# Antibody substitutions against a DUF7678 domain-containing protein

The target was a DUF7678 domain-containing protein: MKITIKKLGQYPWREGTVEGHHFQAAVYDEPSVYGINEGRISKLMVWDEAKRQGRRGYSRTTLMNYDRGWDIEPEARHKALIDELVSYLENLPPYEN

The starting antibody Fv, with heavy (H:) and light (L:) chains each numbered sequentially, was: VH: QVQLQQPGTDLVKPGASVKLSCKASGYSFTNYDMHWVKQRPGQGLEWIGNISPLLGRINQNEKFKNKATLTVDKSSSTAYMHLSSLTSEDSAVYYCAIRRNLAAYWGQGTTLTVSS VL: DIVMTQSQKFMSTSVGDRVSVTCKASQNIDNALAWYQQKPGQSPKALIYSASTRVSGVPDRFTGSGSGTDFTLTISDVQSEDLTEYFCEQLSSAPYTFGGGTKLEIK

A model of the two together, with the target as the first chain:
Amino acid sequence: MKITIKKLGQYPWREGTVEGHHFQAAVYDEPSVYGINEGRISKLMVWDEAKRQGRRGYSRTTLMNYDRGWDIEPEARHKALIDELVSYLENLPPYEN
Amino acid sequence: QVQLQQPGTDLVKPGASVKLSCKASGYSFTNYDMHWVKQRPGQGLEWIGNISPLLGRINQNEKFKNKATLTVDKSSSTAYMHLSSLTSEDSAVYYCAIRRNLAAYWGQGTTLTVSS
Amino acid sequence: DIVMTQSQKFMSTSVGDRVSVTCKASQNIDNALAWYQQKPGQSPKALIYSASTRVSGVPDRFTGSGSGTDFTLTISDVQSEDLTEYFCEQLSSAPYTFGGGTKLEIK
Repeated sequence: MKITIKKLGQYPWREGTVEGHHFQAAVYDEPSVYGINEGRISKLMVWDEAKRQGRRGYSRTTLMNYDRGWDIEPEARHKALIDELVSYLENLPPYEN
Repeated sequence: QVQLQQPGTDLVKPGASVKLSCKASGYSFTNYDMHWVKQRPGQGLEWIGNISPLLGRINQNEKFKNKATLTVDKSSSTAYMHLSSLTSEDSAVYYCAIRRNLAAYWGQGTTLTVSS
Repeated sequence: DIVMTQSQKFMSTSVGDRVSVTCKASQNIDNALAWYQQKPGQSPKALIYSASTRVSGVPDRFTGSGSGTDFTLTISDVQSEDLTEYFCEQLSSAPYTFGGGTKLEIK
């Protein structure tokens, strides 16, 4: 599975791609009850940019959104992808490393 | 709907071991940690620990460090708690629970009786 | 470990009354507190999380308040089905701990 990642601004934000899908995450150094699986990720969104259509602006297709609770759970076809991304983010070193 | 199915009762002898089960349905099993809680008759509730079905991470109350072992089987959406070296102090109702968006959902509980 | 104290084990009330159940934490837990109802022979049922947020489907006669160390569950217009036991739980740090319980009884 191909994942790219970099810091986004300041702690705890990160952004990147997973199999070509965009993601943005708040990954804390310590777990909490607010995180996915009570872990380190308190916010995570994964999305695709829609193709431009005529004079309309870009739109976004959201694959999942977690914001201290599930807002949009991934559909079954995306679940394995999202689970692997979550596992990857959980295993990141502390932010300052 | 969230459902956590536990066997209603189990009777075991002192010194034996038991493996309590909690079968989950109505949600994505890997989205939430499974928690285990002990309640003795006339006693309060005691948090035993939790396990992440996705990550395998276990947090456990030190009191139960050498008593309880938590595992999951993702293929059957089932969480397990193994209790070893049973004594009468282990006679209790044991609940599994998840927190979905901070709201807790509890199984029906298994009443364990350790009797000589 | 954070000790959660429910100082009253029993409280007498009548249908239609307003009653308040208290819970005190041994240290600051911000708003990381849940309230549960437990009827005899049943598992706990969540009423309140984050100190004051009602679980979906819980009647609005149940109100949670407080932060820091002192928390209150208030039941307005008590119904006969409310005459049972209530527990608080802190979720600030593991091991998560519960209050000893408060049983509401008919006066």

However plausible they seem, the structures and binding effects described here were computed, not measured.

## Step 1

H:Leu55 to Phe, together with H:Ala103 to Leu, was expected to hurt binding severely. In CDR-H2, H:Leu55 had rested against the target's helical Ser87 and Glu90, while H:Ala103 in CDR-H3 had no lasting contact. The variant could not be placed reliably on the target. A rigid ring may have fitted the helix less well than leucine, but either enlargement could have been responsible. The starting design was kept.

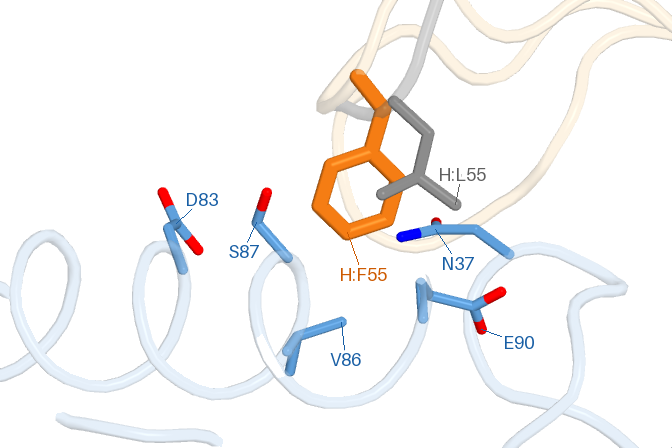
H:Leu55 to Phe near the target's Asp83, Val86, Ser87 and Glu90, with the old side chain gray, the new one orange and target residues blue. Dashes in these pictures mark polar contacts in a single prediction; the text counts only contacts that most of the models share.

## Step 2

The pairing of H:Ser28 to Thr with L:Ala94 to Leu was expected to help, and it became the best design so far. The CDR-H1 serine had only grazed the target's Lys79, whereas threonine formed a hydrogen bond with the target's Glu73. Threonine's extra methyl group may have steadied the hydroxyl toward that carboxylate. Elsewhere, H:Thr30 lost its hydrogen bond to the target's Asp83. L:Leu94 in CDR-L3, like the alanine before it, made no steady contact, although an indirect contribution remained possible.

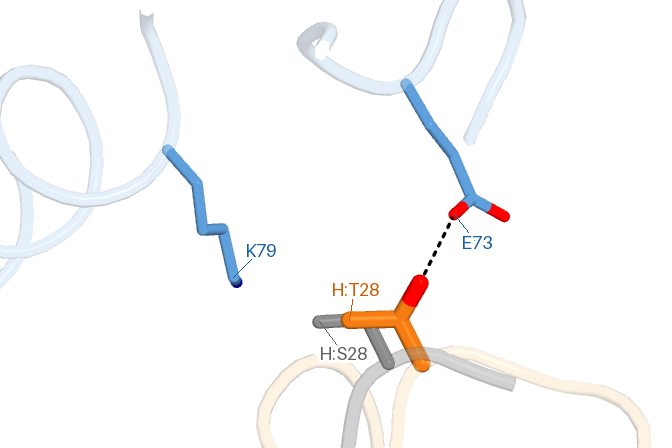
H:Ser28 to Thr beside the target's Glu73 and Lys79.

## Step 3

H:Ala103 to Val and L:Ala32 to Asp were together expected to hurt badly, and neither was retained. H:Ala103 had not engaged the target, and L:Ala32 in CDR-L1 had only brushed the target's Tyr34. No dependable model of the complex emerged, and such sparse original contacts did not explain the loss.

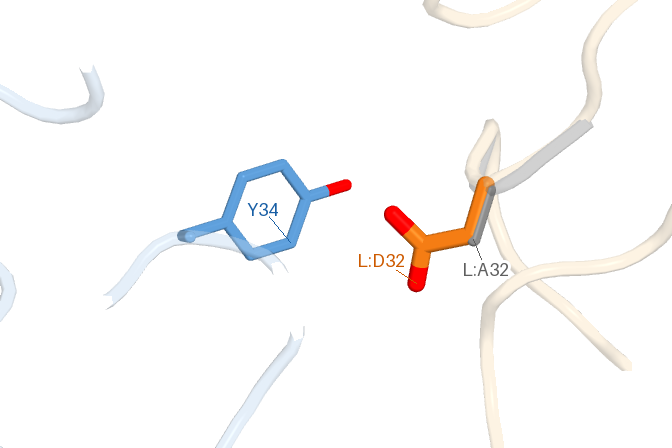
L:Ala32 to Asp near the target's Tyr34, with the variant overlaid on the earlier design's pose.

## Step 4

Combining H:Leu102 to Val with L:Ala32 to Trp was expected to hurt greatly, so the step 2 design stood. H:Leu102 in CDR-H3 had nestled against Val33 and Tyr34, a hydrophobic patch on a target loop, and L:Ala32 had lain at its edge. The variant's position on the target was uncertain. Valine may have been too short to cover the patch, or tryptophan too bulky beside it.

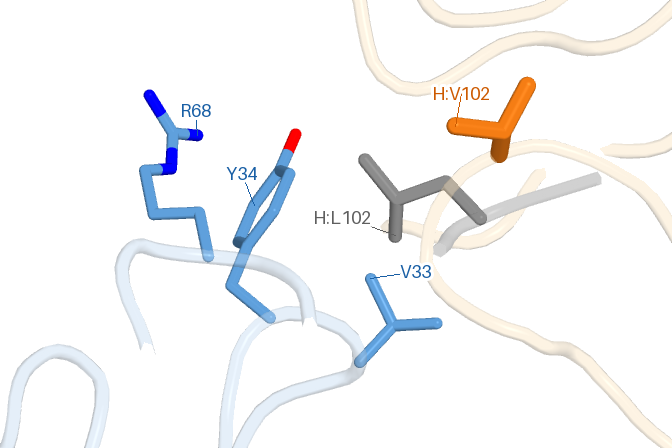
H:Leu102 to Val near the target's Val33, Tyr34 and Arg68, overlaid on the earlier design's pose.

## Step 5

H:Tyr32 to Leu plus H:Arg99 to Ser was expected to hurt, and the pair was dropped. The CDR-H1 tyrosine had lain against the target's Trp70 and hydrogen-bonded to its Glu73; leucine merely skimmed the target's Trp70 and Asn37. The CDR-H3 arginine had contacted the target's Val33 and formed a salt bridge with its Glu38, which the short, neutral serine scarcely reached. A new salt bridge between H:Arg100 and the target's Glu73 apparently could not make up for these losses.

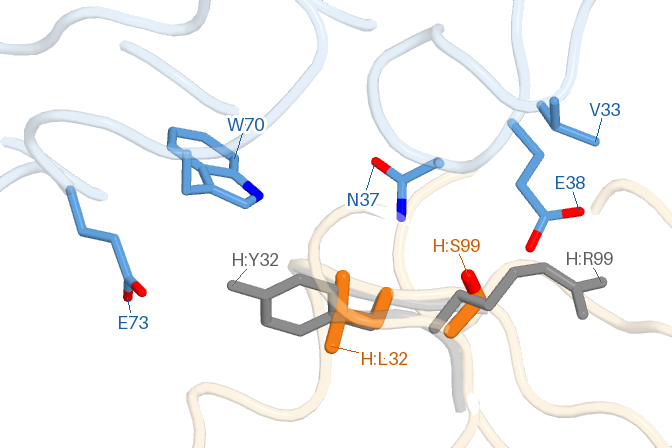
H:Tyr32 to Leu and H:Arg99 to Ser among the target's Val33, Asn37, Glu38, Trp70 and Glu73.

## Step 6

With H:Leu102 to Gly and L:Ala32 to His, the design was expected to be hurt substantially, and it was discarded. No convincing binding arrangement was found. Glycine removed the side chain that had covered the target's Val33 and Tyr34, and probably loosened CDR-H3. Histidine's effect beside the same tyrosine could not be separated from that loss.

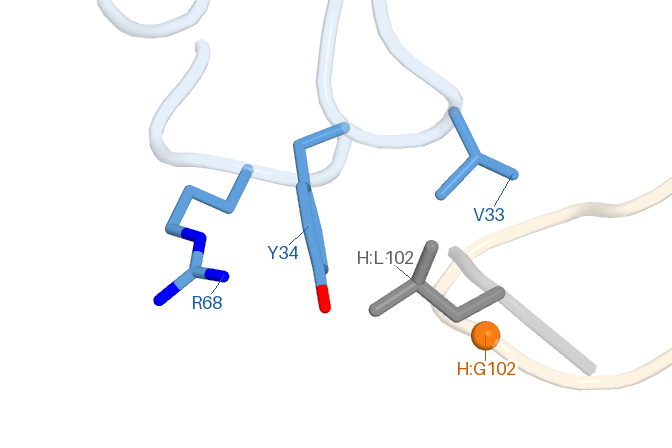
H:Leu102 to Gly near the target's Val33, Tyr34 and Arg68, overlaid on the earlier design's pose.

## Step 7

H:Leu54 to Asn, made with H:Leu102 to Phe, was expected to hurt sharply and was not carried forward. H:Leu54 in CDR-H2 had leaned on the target's Asn37, Asp83 and Val86, and H:Leu102 on its Val33 and Tyr34. The new complex could not be modelled with confidence. A polar amide would offer the helical valine less hydrophobic cover, while phenylalanine, though hydrophobic, may have had an unsuitable shape for the loop.

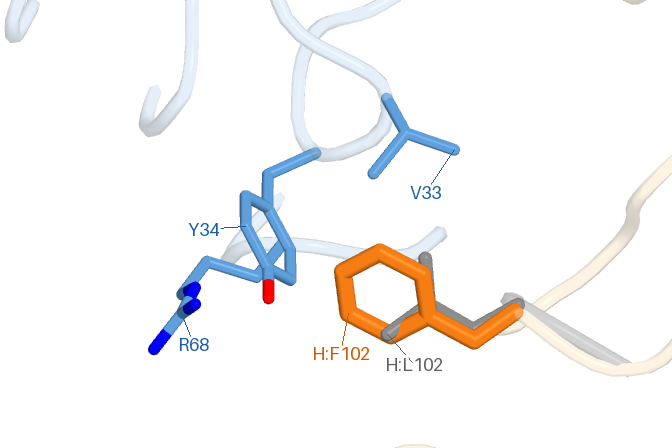
H:Leu102 to Phe near the target's Val33, Tyr34 and Arg68, overlaid on the earlier design's pose.

## Step 8

The substitutions H:Thr30 to Tyr and H:Leu54 to Lys were expected to hurt considerably, leaving the step 2 design in place. H:Thr30 in CDR-H1 had hydrogen-bonded to the target's Lys79 and, through backbone, to its Asn37. Again the model settled on no reliable placement. Tyrosine would hold its hydroxyl much farther out, and lysine would bring a charge near the target's Val86, so either could have disturbed the fit.

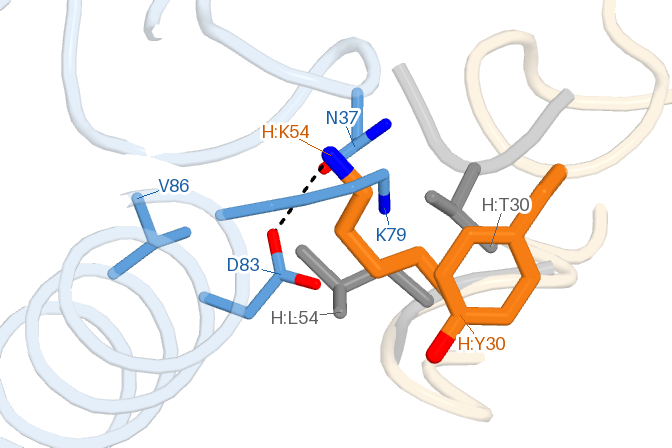
H:Leu54 to Lys and H:Thr30 to Tyr near the target's Asn37, Lys79, Asp83 and Val86.

## Step 9

H:Asp33 to Arg and L:Asp30 to Asn were expected to help, and both were carried forward. The CDR-H1 aspartate had pressed against the target's Asn37 and Glu38, placing like charges close together. Arginine kept the packing and added hydrogen bonding with that asparagine, including its backbone. Relief of charge repulsion was a likely benefit, although no salt bridge appeared here. Position L:30 in CDR-L1 had no steady contact in either form, but losing its charge may also have mattered.

Nearby, H:Tyr32 traded its hydrogen bond with the target's Glu73 for a backbone bond with Asn37, from which H:Leu54 withdrew. H:Arg57 gained a hydrogen bond to the target's Asn91.

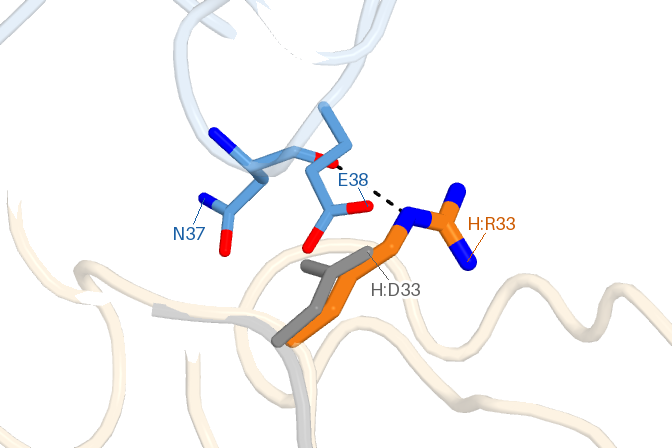
H:Asp33 to Arg beside the target's Asn37 and Glu38.

## Step 10

Introducing H:Tyr32 to Trp with L:Asn31 to Met was expected to hurt markedly, and the step 9 design remained. Tryptophan preserved both the backbone bond to the target's Asn37 and the packing against its Trp70. In CDR-L1, methionine gave up a faint contact with the target's Tyr34, and H:Asn31 lost its hydrogen bond to the target's Glu73. The larger ring may have nudged its neighbour, but these modest changes did not fully explain the drop.

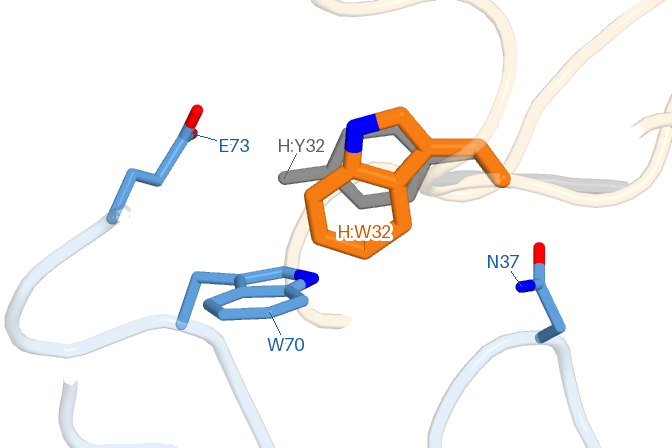
H:Tyr32 to Trp near the target's Asn37, Trp70 and Glu73.

## Step 11

H:Ala104 to Leu, accompanied by L:Ala32 to Asp, was expected to help and gave a new best design so far. Where L:Ala32 now had no steady contact, aspartate hydrogen-bonded to the target's Tyr34, a natural pairing of carboxylate and phenolic hydroxyl. Position H:104 in CDR-H3 stayed clear of the target, though leucine may have adjusted the loop.

L:Leu91 and L:Tyr96 closed against the target's Val33, and H:Arg99 against its Glu38. H:Arg33 lost a backbone bond to the target's Asn37, and H:Asn101 released its Gly69 and Trp70. The same aspartate had featured in step 3, so its effect seemed to depend on the surrounding sequence.

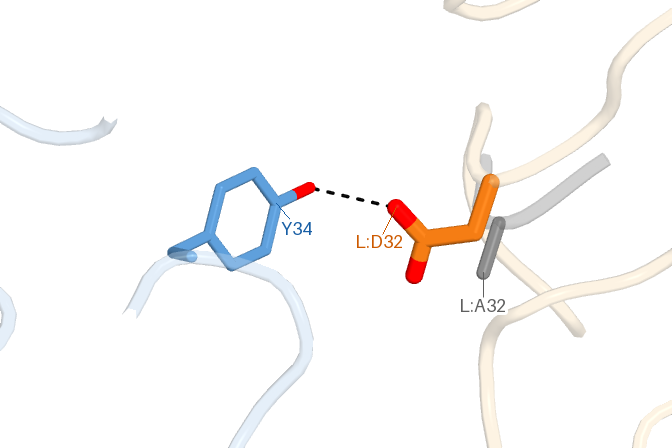
L:Ala32 to Asp beside the target's Tyr34.

## Step 12

Together, H:Thr30 to Ile and H:Arg33 to Leu were expected to hurt heavily, and they were set aside. Isoleucine lost threonine's hydrogen bonds to the target's Asn37 and Lys79. Leucine still lay against the target's Asn37 and Glu38, but without arginine's hydrogen bond or positive charge. H:Thr28 also left the target's Glu73 and Lys79, and H:Asn31 left its Trp70, while L:Asp32 moved against its Tyr34. Hydrophobic bulk seemed a poor replacement for this polar network.

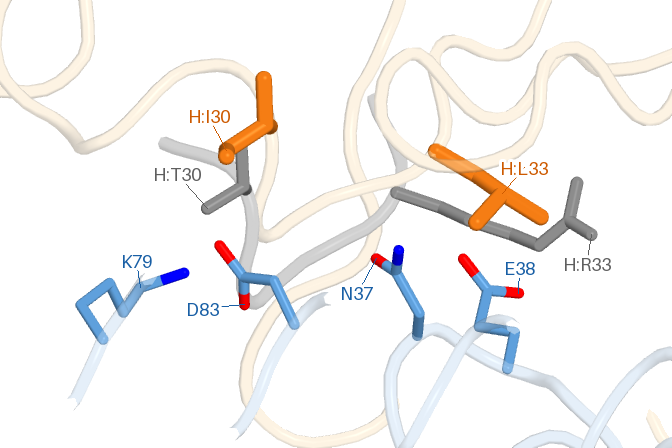
H:Arg33 to Leu and H:Thr30 to Ile near the target's Asn37, Glu38, Lys79 and Asp83.

## Step 13

H:Ala103 to Val with L:Thr53 to Asn was expected to leave binding about the same, so the step 11 design was kept. Neither the CDR-H3 position nor the CDR-L2 position engaged the target before or after. Both substitutions from step 3 were now present without apparent harm, again suggesting that context mattered.

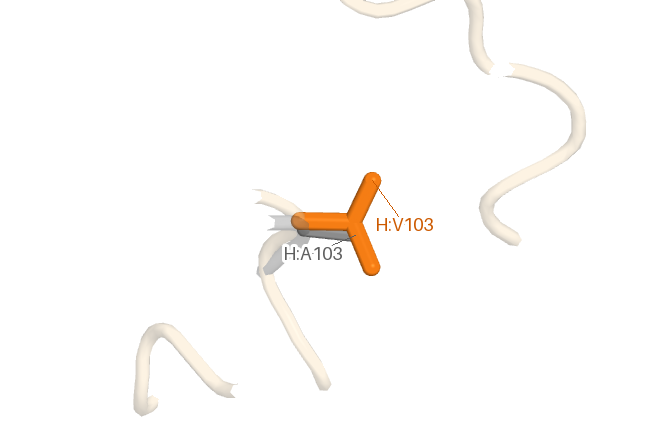
H:Ala103 to Val, with no target residue close enough to be drawn.

## Step 14

The combination of H:Asn31 to Phe and L:Leu91 to Met was expected to make little difference and was not adopted. Phenylalanine kept contact with the target's Trp70 and reached its Pro74, but gave up asparagine's hydrogen bonds to Glu73 and Lys79. Methionine in CDR-L3 covered the target's Val33 as leucine had.

H:Arg33 and H:Ser52 gained hydrogen bonds with the target's Asn37, and H:Leu54 reached its Ser87. Meanwhile H:Thr28 and H:Tyr32 lost their bonds to the target's Glu73 and Asn37, respectively. The gains and losses appeared to balance.

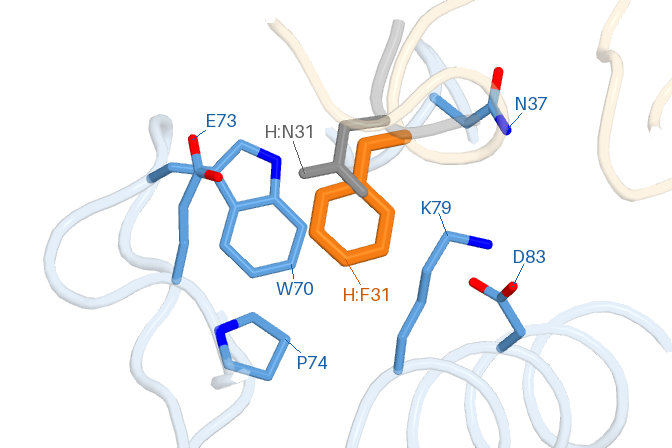
H:Asn31 to Phe near the target's Trp70, Glu73, Pro74 and Lys79.

## Step 15

H:Asn31 to Gly and H:Leu102 to Met were expected to hurt severely, and neither was kept. Methionine maintained contact with the target's Val33 and Tyr34, but glycine abandoned its Trp70, Glu73 and Lys79. H:Thr28 and H:Thr30 also lost their hydrogen bonds to the target's Glu73 and Lys79, and L:Tyr96 left its Val33. A salt bridge from H:Arg100 to the target's Glu73 and closer packing of L:Asp32 against its Tyr34 did not compensate. The contacts pointed toward glycine unsettling CDR-H1, without clearing methionine.

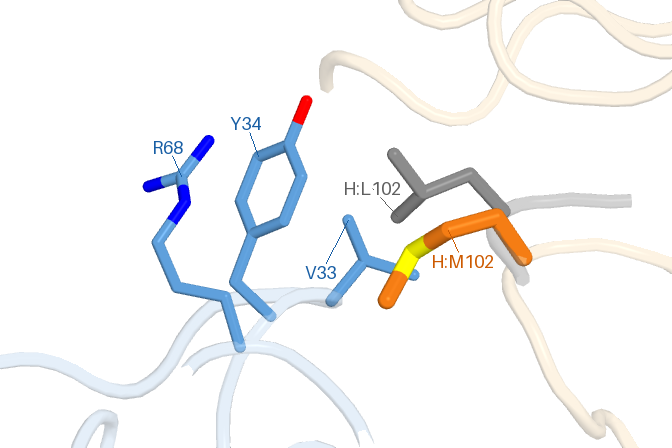
H:Leu102 to Met near the target's Val33, Tyr34 and Arg68.

## The final design and what the target wants

The step 11 design was the best overall, with a confidently modelled interface and far better predicted binding than the start. It carried H:Thr28, H:Arg33, H:Leu104, L:Asn30, L:Asp32 and L:Leu94.

Final sequence: VH: QVQLQQPGTDLVKPGASVKLSCKASGYTFTNYRMHWVKQRPGQGLEWIGNISPLLGRINQNEKFKNKATLTVDKSSSTAYMHLSSLTSEDSAVYYCAIRRNLALYWGQGTTLTVSS VL: DIVMTQSQKFMSTSVGDRVSVTCKASQNINNDLAWYQQKPGQSPKALIYSASTRVSGVPDRFTGSGSGTDFTLTISDVQSEDLTEYFCEQLSSLPYTFGGGTKLEIK

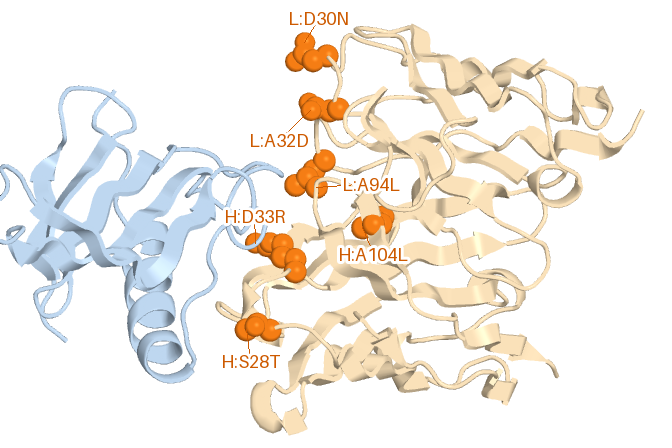
The final complex, with the target pale blue, the binder pale orange and side chains that differ from the start shown as orange spheres.

The predictions favored small hydrogen-bonding side chains at H:Thr28 and H:Thr30 facing the target's Glu73 and Lys79, with H:Tyr32 against its Trp70. Position H:31 accommodated asparagine or phenylalanine. Around the target's Asn37 and Glu38, they favored positive charge and hydrogen-bond donors, supplied by H:Arg33, H:His35 and H:Arg99.

The target's hydrophobic Val33 and Tyr34 suited H:Leu102, with L:Leu91 and L:Tyr96 against the valine and L:Asp32 bonded to the tyrosine. Its helix suited H:Leu54 and H:Leu55, flanked by H:Arg57 at the target's Glu90 and Asn91.

Because substitutions came in pairs, individual effects remained inferences. Even so, the predictions argued against negative charge beside the target's Glu38, glycine at H:31, and replacing H:Thr30, H:Tyr32, H:Arg99 or the leucines at H:54, H:55 and H:102.